Reading an antibody interface with a GCN5 family acetyltransferase

A surface that mixes exposed hydrocarbon with charges of both signs poses a chemical problem: a binder must cover the greasy parts without leaving polar groups stripped of water and short of partners. Here that surface is a largely helical site on a GCN5 family acetyltransferase from Hyphomicrobiales, and the binder is an antibody Fv.

Target: MIRHAVFDDRFAVIALLRESHAAAGYGFAFEASRADALFRLHLESPMACVLLLERQGVVAGVLMASVYDHPFGAGLMAKETVWYIAPHARGRGGPAMLDAYEAWAVKLGCTSIGMAALASNDVSKLYQRRGYAAVETHFIKSI

Starting design: VH: QITLKESGPTLVKPTQTLTLTCTFSGFSLTGLLVGVSWIRQPPGKALEWLALIFSSDKKENNPSLKSRLTVTKDTSKNQVVLTMTNMDPVDTATYYCARSYNLPIFDYWGQGTLVTVSS VL: DIQMTQSPSSLSTSVGDRVTITCRASQGIYSYLAWYQQKPGKAPKLLIYEASSLQSGVASRFSGSGSGTDFTFTISSLQPEDVATYFCQQDNKNPLTFGQGTKLEIK

Computed backbone of the complex, before any changes:
């Protein structure tokens, strides 16, 4: 089941974000307070969403996204901030979460939507089958 | 009923490798958002978190001990194993394993096992 | 690392008294703080999570408050079975860290 989060989901969301951080292999430490702030910012904005995958009453996946004006073009652009599904809950849950994300963006009047593929979990073929085009690569350097 | 129990040697010589096994029942490390941690307490000192292994096989280690620690699991036996290399007298402590669900806060603990490192 | 400093290190009071133990974090941890009880020879027991939420099955005389860096654990009316050592633990940032403990005794 895919649903919008409520405030009482914050602990399950933070736990998923912690596992996502561990899976991604980032060089910086996970901070629950930053994850909480990210969740609350998305939850409290009418131009953002927090979508949850729930399996057997347990929150098992999260997709956060926001909408903004395109910096150089006309229209609204949606972009995911994070998408993570616990390994035991994967399968048809991924496509279902993307369906809900795309429907949400359409409802807000977006003219484009974006998703990122992590090097550690590259799902770009799934995105391509859904009509996304690969348009950039994101590089990160610690300073 | 959820229980955890630590087992392994109680006396280790300096430079040797410590291997401790956490055997648990009443839950499985195949459930969503479940983790097991190793935590130690030197005599008269604060508890020190060592490592966490998730049901997904993802791991987190205390950075100060990262090069010395290995945590593995055997879900068929309901076991988590801590291996700690190059033991030193300062590693003398009671070693606990503990369960977490969602947040890394520990709702069930083993009774702990005292490991003494001396020659 | 986030250092957790408890105060006092030990406390001796009478049955029925209000007990207050404090925990200070070396940097902000919002409300990501838990309190544990450990009786001699026994495993630690989780009492409070998220600074103020009571764990299921824990007596209502136990409570917690605070956010940011300063946290308080309270026993509203001390009972004989509350003799134990009490620890705070932050779960905001790795490594997870604990206070040094407060030993509670009855006069």

Every structure, and every gain, loss or tie in binding, is a computed estimate rather than a measurement. The prefixes H: and L: mark the antibody's heavy and light chains, and unprefixed residues belong to the target. Numbering is sequential along each chain.

In the starting model, the heavy chain's CDR-H1 loop lies by Leu16 and Val58, CDR-H2 by Arg18 and Glu19, and CDR-H3 by Phe11 and Arg18. The light chain meets Arg10, Ile14 and the stretch around Ala32 and Ser33. Each variant is made from, and compared with, the baseline, meaning the best design so far.

Variant 1. Problem: Is there any binding benefit from L:Tyr32Phe? Solution: Yes, a predicted benefit. This CDR-L1 ring still rests against Ile14, Ala32, Ser33 and Asp36, although removing its hydroxyl removes a hydrogen bond to Asp36. Elsewhere, H:Asn102 gains contact with Phe11. The hydrogen bond may not repay the cost of taking the hydroxyl out of water. The edit joins the baseline.

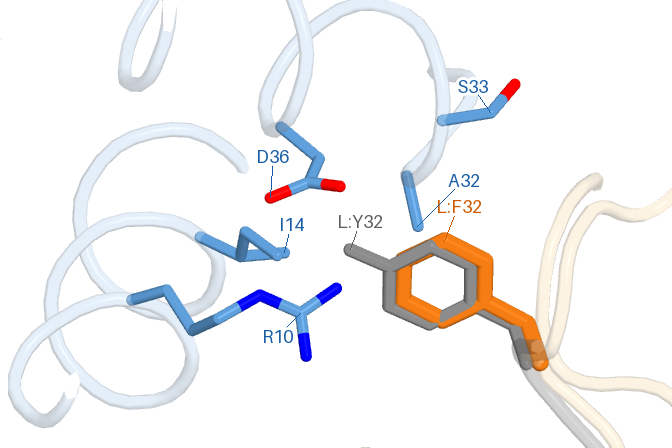
L:Tyr32Phe with the old side chain gray, the new one orange, and target residues Arg10, Ile14, Ala32, Ser33 and Asp36 blue. In every panel, a dashed line is a polar contact in that particular model; the text goes by what most predictions agree on, which may be fewer bonds.

Variant 2. Problem: Is L:Asn92Tyr an improvement or a regression in binding? Solution: A large predicted regression. The CDR-L3 asparagine hydrogen-bonds to Ser33 and to the backbone of Ala32 and Ser33. With tyrosine, the antibody cannot be placed reliably on the target. A bulky ring probably cannot reproduce the small amide's close polar fit.

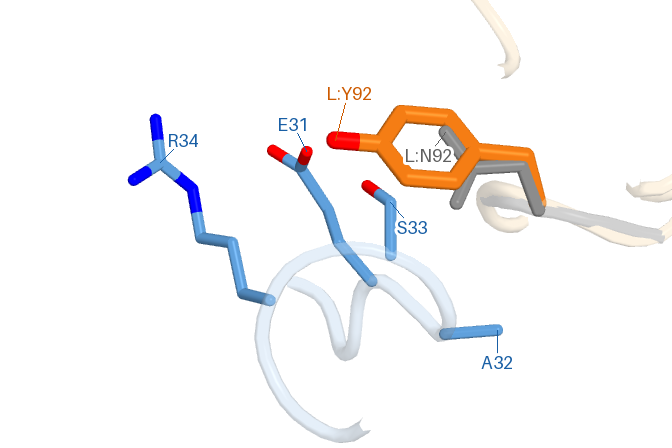
L:Asn92Tyr overlaid on the baseline pose, beside Glu31, Ala32, Ser33 and Arg34.

Variant 3. Problem: Would L:Asn92Lys bind better or worse than the baseline? Solution: Far worse, by prediction. The same hydrogen bonds are at stake, and again no dependable binding mode emerges. Lysine is polar and flexible, but its side chain is long and cannot accept a hydrogen bond. Both replacements suggest that asparagine's size and bonding pattern matter, and it stays.

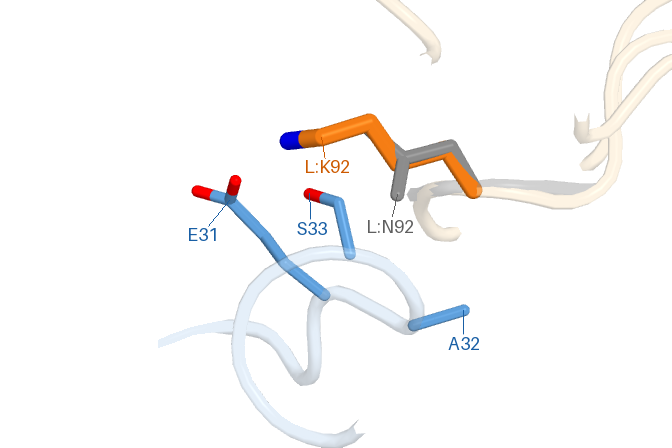
L:Asn92Lys overlaid on the baseline pose, beside Glu31, Ala32 and Ser33.

Variant 4. Problem: Will H:Glu60Trp let the antibody engage the target more strongly? Solution: No, it is expected to bind much less strongly. The CDR-H2 glutamate lies against Arg18 and forms a salt bridge with it. Tryptophan trades that charge for bulk. Either change could be responsible, and the modelled complex is too uncertain to tell.

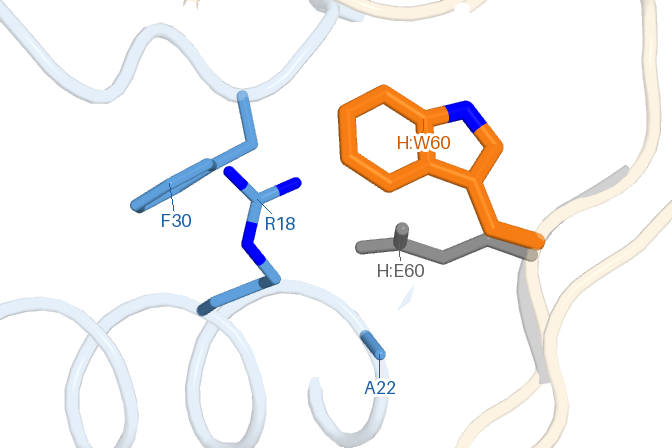
H:Glu60Trp overlaid on the baseline pose, with Arg18, Ala22 and Phe30.

Variant 5. Problem: Does L:Asn94His bring any binding benefit? Solution: None; it is a severe predicted liability. In the baseline this CDR-L3 asparagine only grazes Arg18 and Phe30, yet histidine leaves the docking unresolved. Such light contacts do not explain so large a loss.

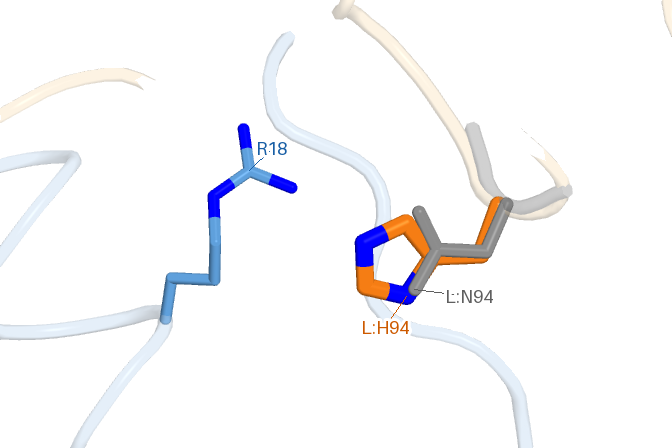
L:Asn94His beside Arg18.

Variant 6. Problem: Is H:Thr30Val + H:Glu60Met an improvement or a regression? Solution: A large regression in computed binding. The baseline has a backbone hydrogen bond from H:Thr30 to His88 and the salt bridge from H:Glu60 to Arg18, while the variant has no trustworthy placement. Losing the negative charge would fit variant 4 too, but the valine may share the blame.

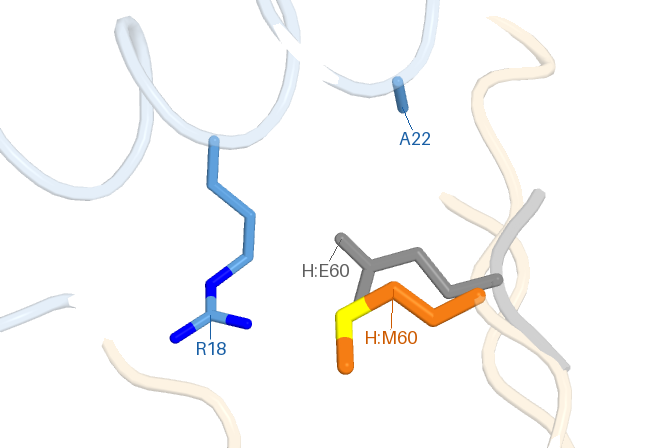
H:Glu60Met overlaid on the baseline pose, with Arg18 and Ala22.

Variant 7. Problem: Would H:Leu32Ser + H:Phe54Tyr + H:Pro104Lys bind better or worse? Solution: Far worse in the prediction. In the baseline, H:Leu32 touches Val58, Ala60 and His88, H:Phe54 covers Arg18 and Glu19, and H:Pro104 leans on Arg18. The variant settles into no clear orientation. Lysine could crowd or repel Arg18, but this comparison cannot separate the edits.

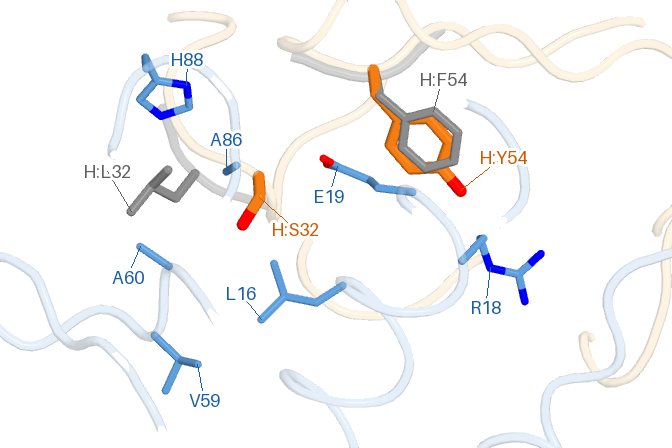
H:Leu32Ser + H:Phe54Tyr overlaid on the baseline pose, with Arg18, Glu19, Ala60 and His88.

Variant 8. Problem: Will H:Gly31Thr + H:Leu32Ser engage the target more strongly? Solution: Yes, stronger binding is predicted. Where glycine only brushes His88, threonine rests on Val58. Serine gives up leucine's contacts with Val58 and His88, keeps Ala60 and hydrogen-bonds to the Val59 backbone. Redistributing bulk may seat CDR-H1 better against this strand. Both edits enter the baseline, with their separate effects unknown.

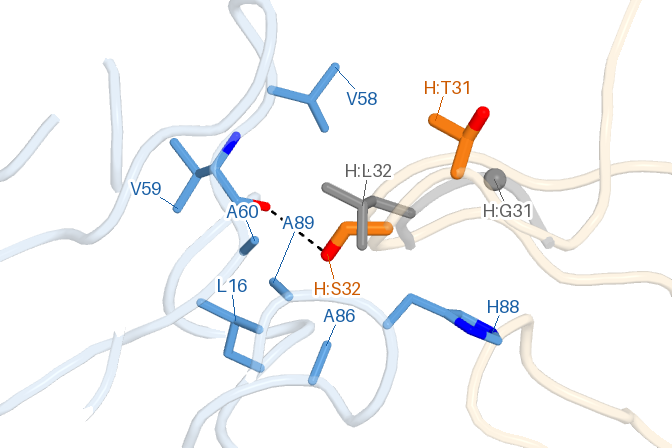
H:Gly31Thr + H:Leu32Ser near Val58, Val59, Ala60 and His88.

Variant 9. Problem: Is there any binding benefit from H:Asn102Leu? Solution: Yes, a computed benefit. This CDR-H3 position touches Phe11 and Ala12 before and after the edit. Those side chains offer an amide no conventional hydrogen bond, so leucine probably makes a better chemical match to the same neighbours. It is carried forward.

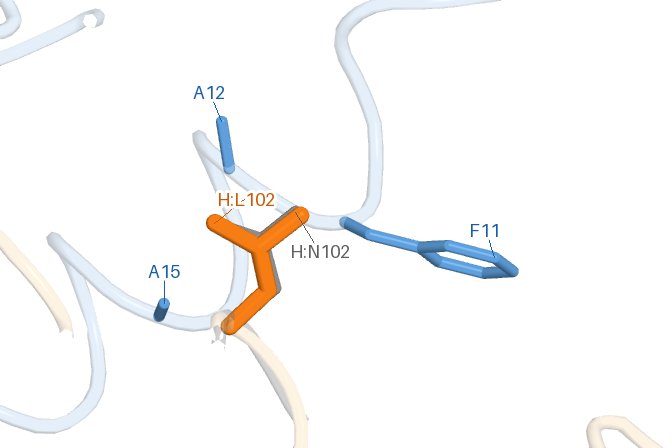
H:Asn102Leu beside Phe11, Ala12 and Ala15.

Variant 10. Problem: Is H:Ser32Lys an improvement or a regression? Solution: A predicted regression. Contact shifts from Ala60 to Val58. Elsewhere, H:Leu102 reaches Ala15, while L:Asn94 loses a hydrogen bond to Arg18. A long, charged side chain seems ill suited to these nonpolar neighbours.

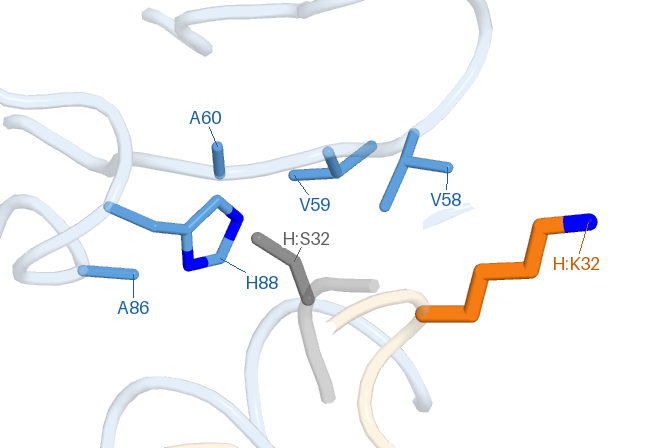
H:Ser32Lys near Val58, Val59, Ala60 and His88.

Variant 11. Problem: Would H:Ser32Asp bind better or worse? Solution: Far worse, as modelled. Serine sits against Ala60, whereas aspartate yields no reliable complex. Dehydrating a carboxylate is costly, and nearby Glu19 might repel it. Both charges tried here fare worse than serine, which remains in the baseline.

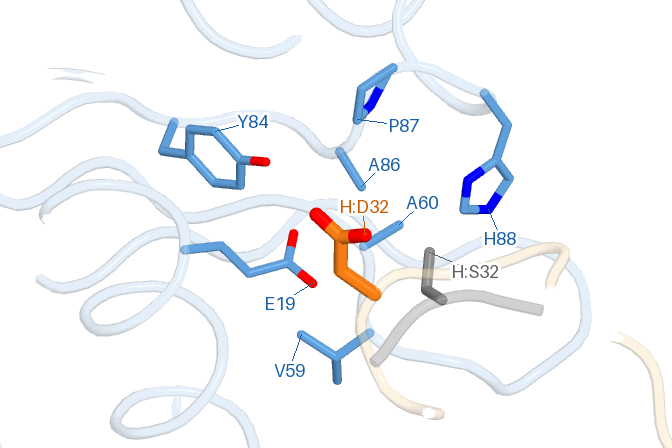
H:Ser32Asp overlaid on the baseline pose, with Glu19, Val59, Ala60 and His88.

Variant 12. Problem: Will H:Leu33Tyr + H:Leu102Phe engage the target more strongly? Solution: No, weaker binding is predicted. Tyrosine keeps Ala15 and Leu16, loses Ala12 and reaches Val59, hydrogen-bonding to its backbone. Phenylalanine keeps Phe11 and Ala12, while H:Ser56 loses contact with Pro87. The larger rings may disturb the fit, though neither is tested alone. Both leucines stay.

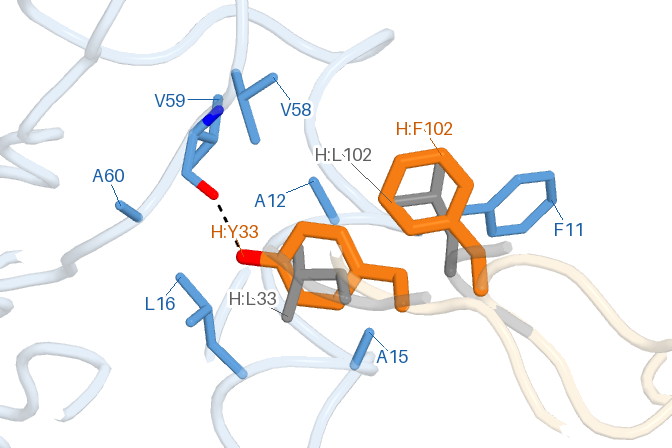
H:Leu33Tyr + H:Leu102Phe with Phe11, Ala12, Ala15, Leu16 and Val59.

Variant 13. Problem: Does H:Leu103Glu + H:Pro104Ile + L:Lys93Ser bring any binding benefit? Solution: None; it is a major predicted liability. The edits put a charge where H:Leu103 meets Phe11, replace the proline against Arg18, and remove the lysine that touches Ala29 and forms a salt bridge with Glu31. Any could hurt, and the variant's geometry is too doubtful to interpret.

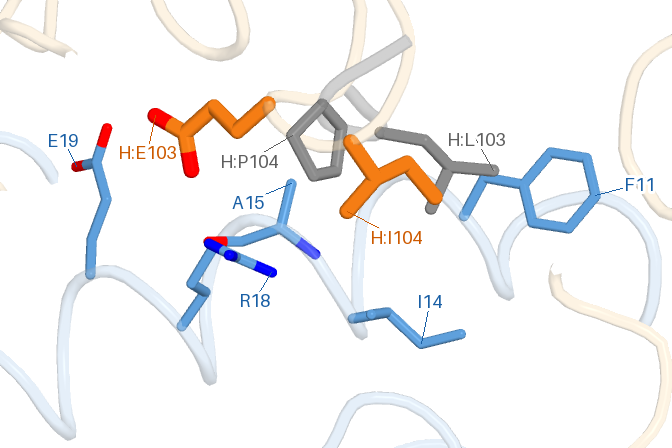
H:Leu103Glu + H:Pro104Ile overlaid on the baseline pose, with Phe11, Ile14 and Arg18.

Variant 14. Problem: Is H:Pro104Ile alone an improvement or a regression? Solution: A large predicted regression. Proline nestles against Arg18, but isoleucine scarcely reaches it, and L:Tyr49 loses contact with Phe11. Proline's constrained backbone may hold CDR-H3 in shape. This edit could suffice to explain variant 13, although that does not clear its companions.

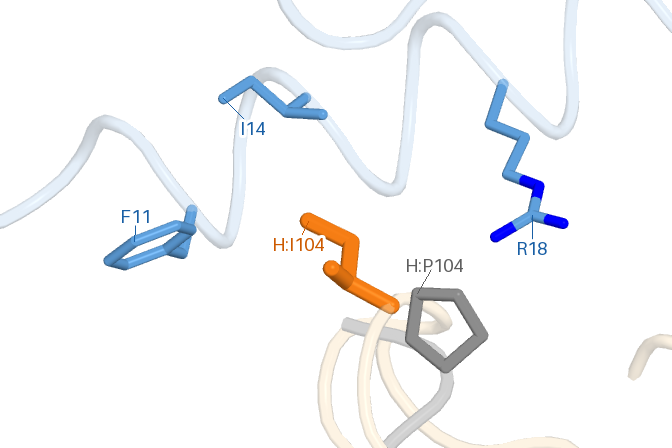
H:Pro104Ile with Phe11, Ile14 and Arg18.

Variant 15. Problem: Would H:Thr31Ser + H:Ser32Ala + L:Tyr30Thr bind better or worse? Solution: Better, by prediction. H:Thr31 only skims His88 in the current baseline, and serine only skims Val58. H:Ala32 meets Leu16 in place of Ala60, plausibly a good home for a methyl group. L:Thr30 keeps tyrosine's contact with Ser33, while L:Tyr49 loses Phe11. All three edits are carried forward, and none can claim the gain alone.

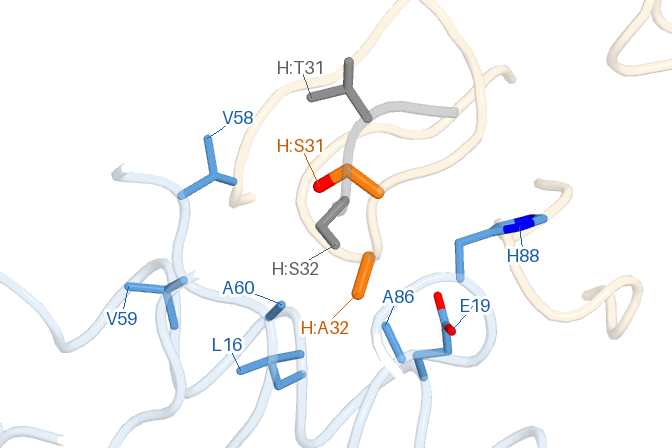
H:Thr31Ser + H:Ser32Ala near Leu16, Val58, Ala60 and His88.

Variant 16. Problem: Will H:Phe54Lys engage the target more strongly? Solution: No, about as strongly in the prediction. Phenylalanine lies across Arg18, Glu19 and Ala22. Lysine instead hydrogen-bonds to the Ala15 backbone and brings a like charge close to Arg18, while H:Ser56 gains a backbone hydrogen bond to Glu19. The gains and costs may cancel, and the baseline keeps phenylalanine.

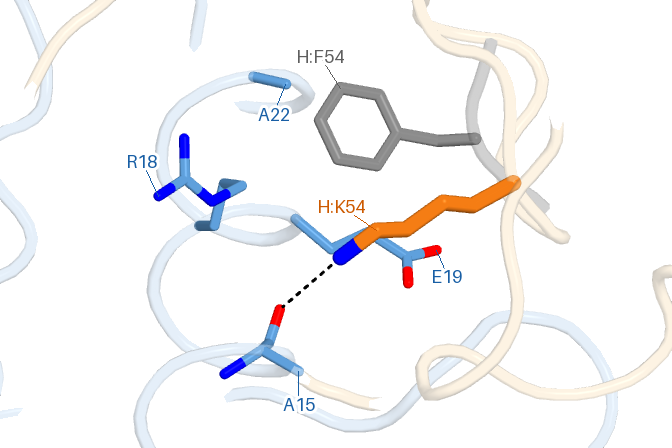
H:Phe54Lys with Ala15, Arg18, Glu19 and Ala22.

Variant 17. Problem: Is there any binding benefit from H:Lys58Ala? Solution: No predicted benefit, and no harm. Both residues touch Ala22 and Ala23, which suggests that lysine's length and charge add little at this CDR-H2 position. The baseline is unchanged.

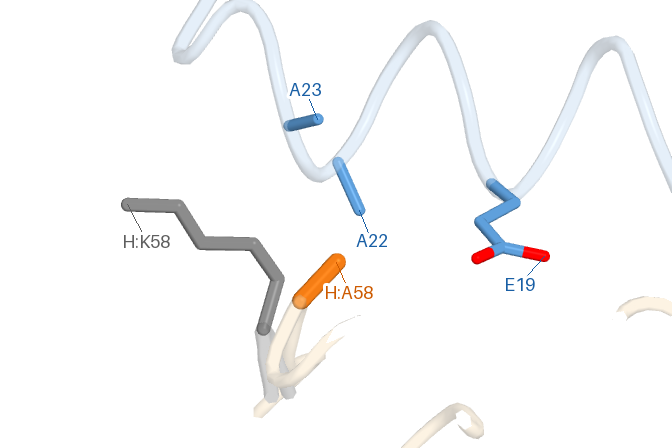
H:Lys58Ala beside Glu19, Ala22 and Ala23.

The best design overall is variant 15, predicted to bind far better than the start and with a confidently modelled interface. It differs from the start by H:Gly31Ser + H:Leu32Ala + H:Asn102Leu + L:Tyr30Thr + L:Tyr32Phe.

Final design: VH: QITLKESGPTLVKPTQTLTLTCTFSGFSLTSALVGVSWIRQPPGKALEWLALIFSSDKKENNPSLKSRLTVTKDTSKNQVVLTMTNMDPVDTATYYCARSYLLPIFDYWGQGTLVTVSS VL: DIQMTQSPSSLSTSVGDRVTITCRASQGITSFLAWYQQKPGKAPKLLIYEASSLQSGVASRFSGSGSGTDFTFTISSLQPEDVATYFCQQDNKNPLTFGQGTKLEIK

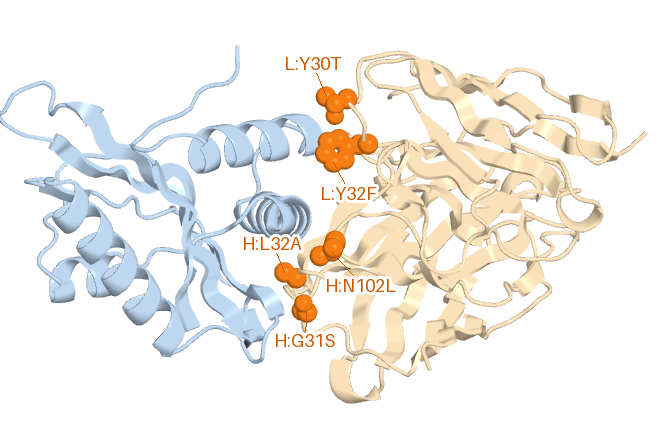
The final complex, with the target pale blue, the binder pale orange and side chains that differ from the start as orange spheres.

What does this target want from a binder? Over its nonpolar helical face, the predictions favor hydrocarbon: H:Leu102 on Phe11 and Ala12, and L:Phe32 against Ile14 and Ala32, each supported by a single edit. H:Leu33 and H:Leu103 complete that cover. Beside Leu16 and Ala60, they favor a small, uncharged residue such as H:Ala32 or H:Ser32, though both arrive with other edits.

For the polar parts, the predictions favor keeping the L:Asn92 amide against Ala32 and Ser33, and H:Pro104, H:Glu60 and L:Asn94 around Arg18, even though the last two show no clear contact in the final model. L:Glu50 and L:Lys93 supply opposite charges for Arg10 and Glu31, but neither is tested alone. H:Phe54 and H:Lys58 each tolerate the one replacement tried. The predictions argue against putting a charge in place of H:Ala32, enlarging H:Leu33 and H:Leu102 together into aromatics, swapping either CDR-L3 asparagine for something bigger, or giving up the glutamate or proline near Arg18.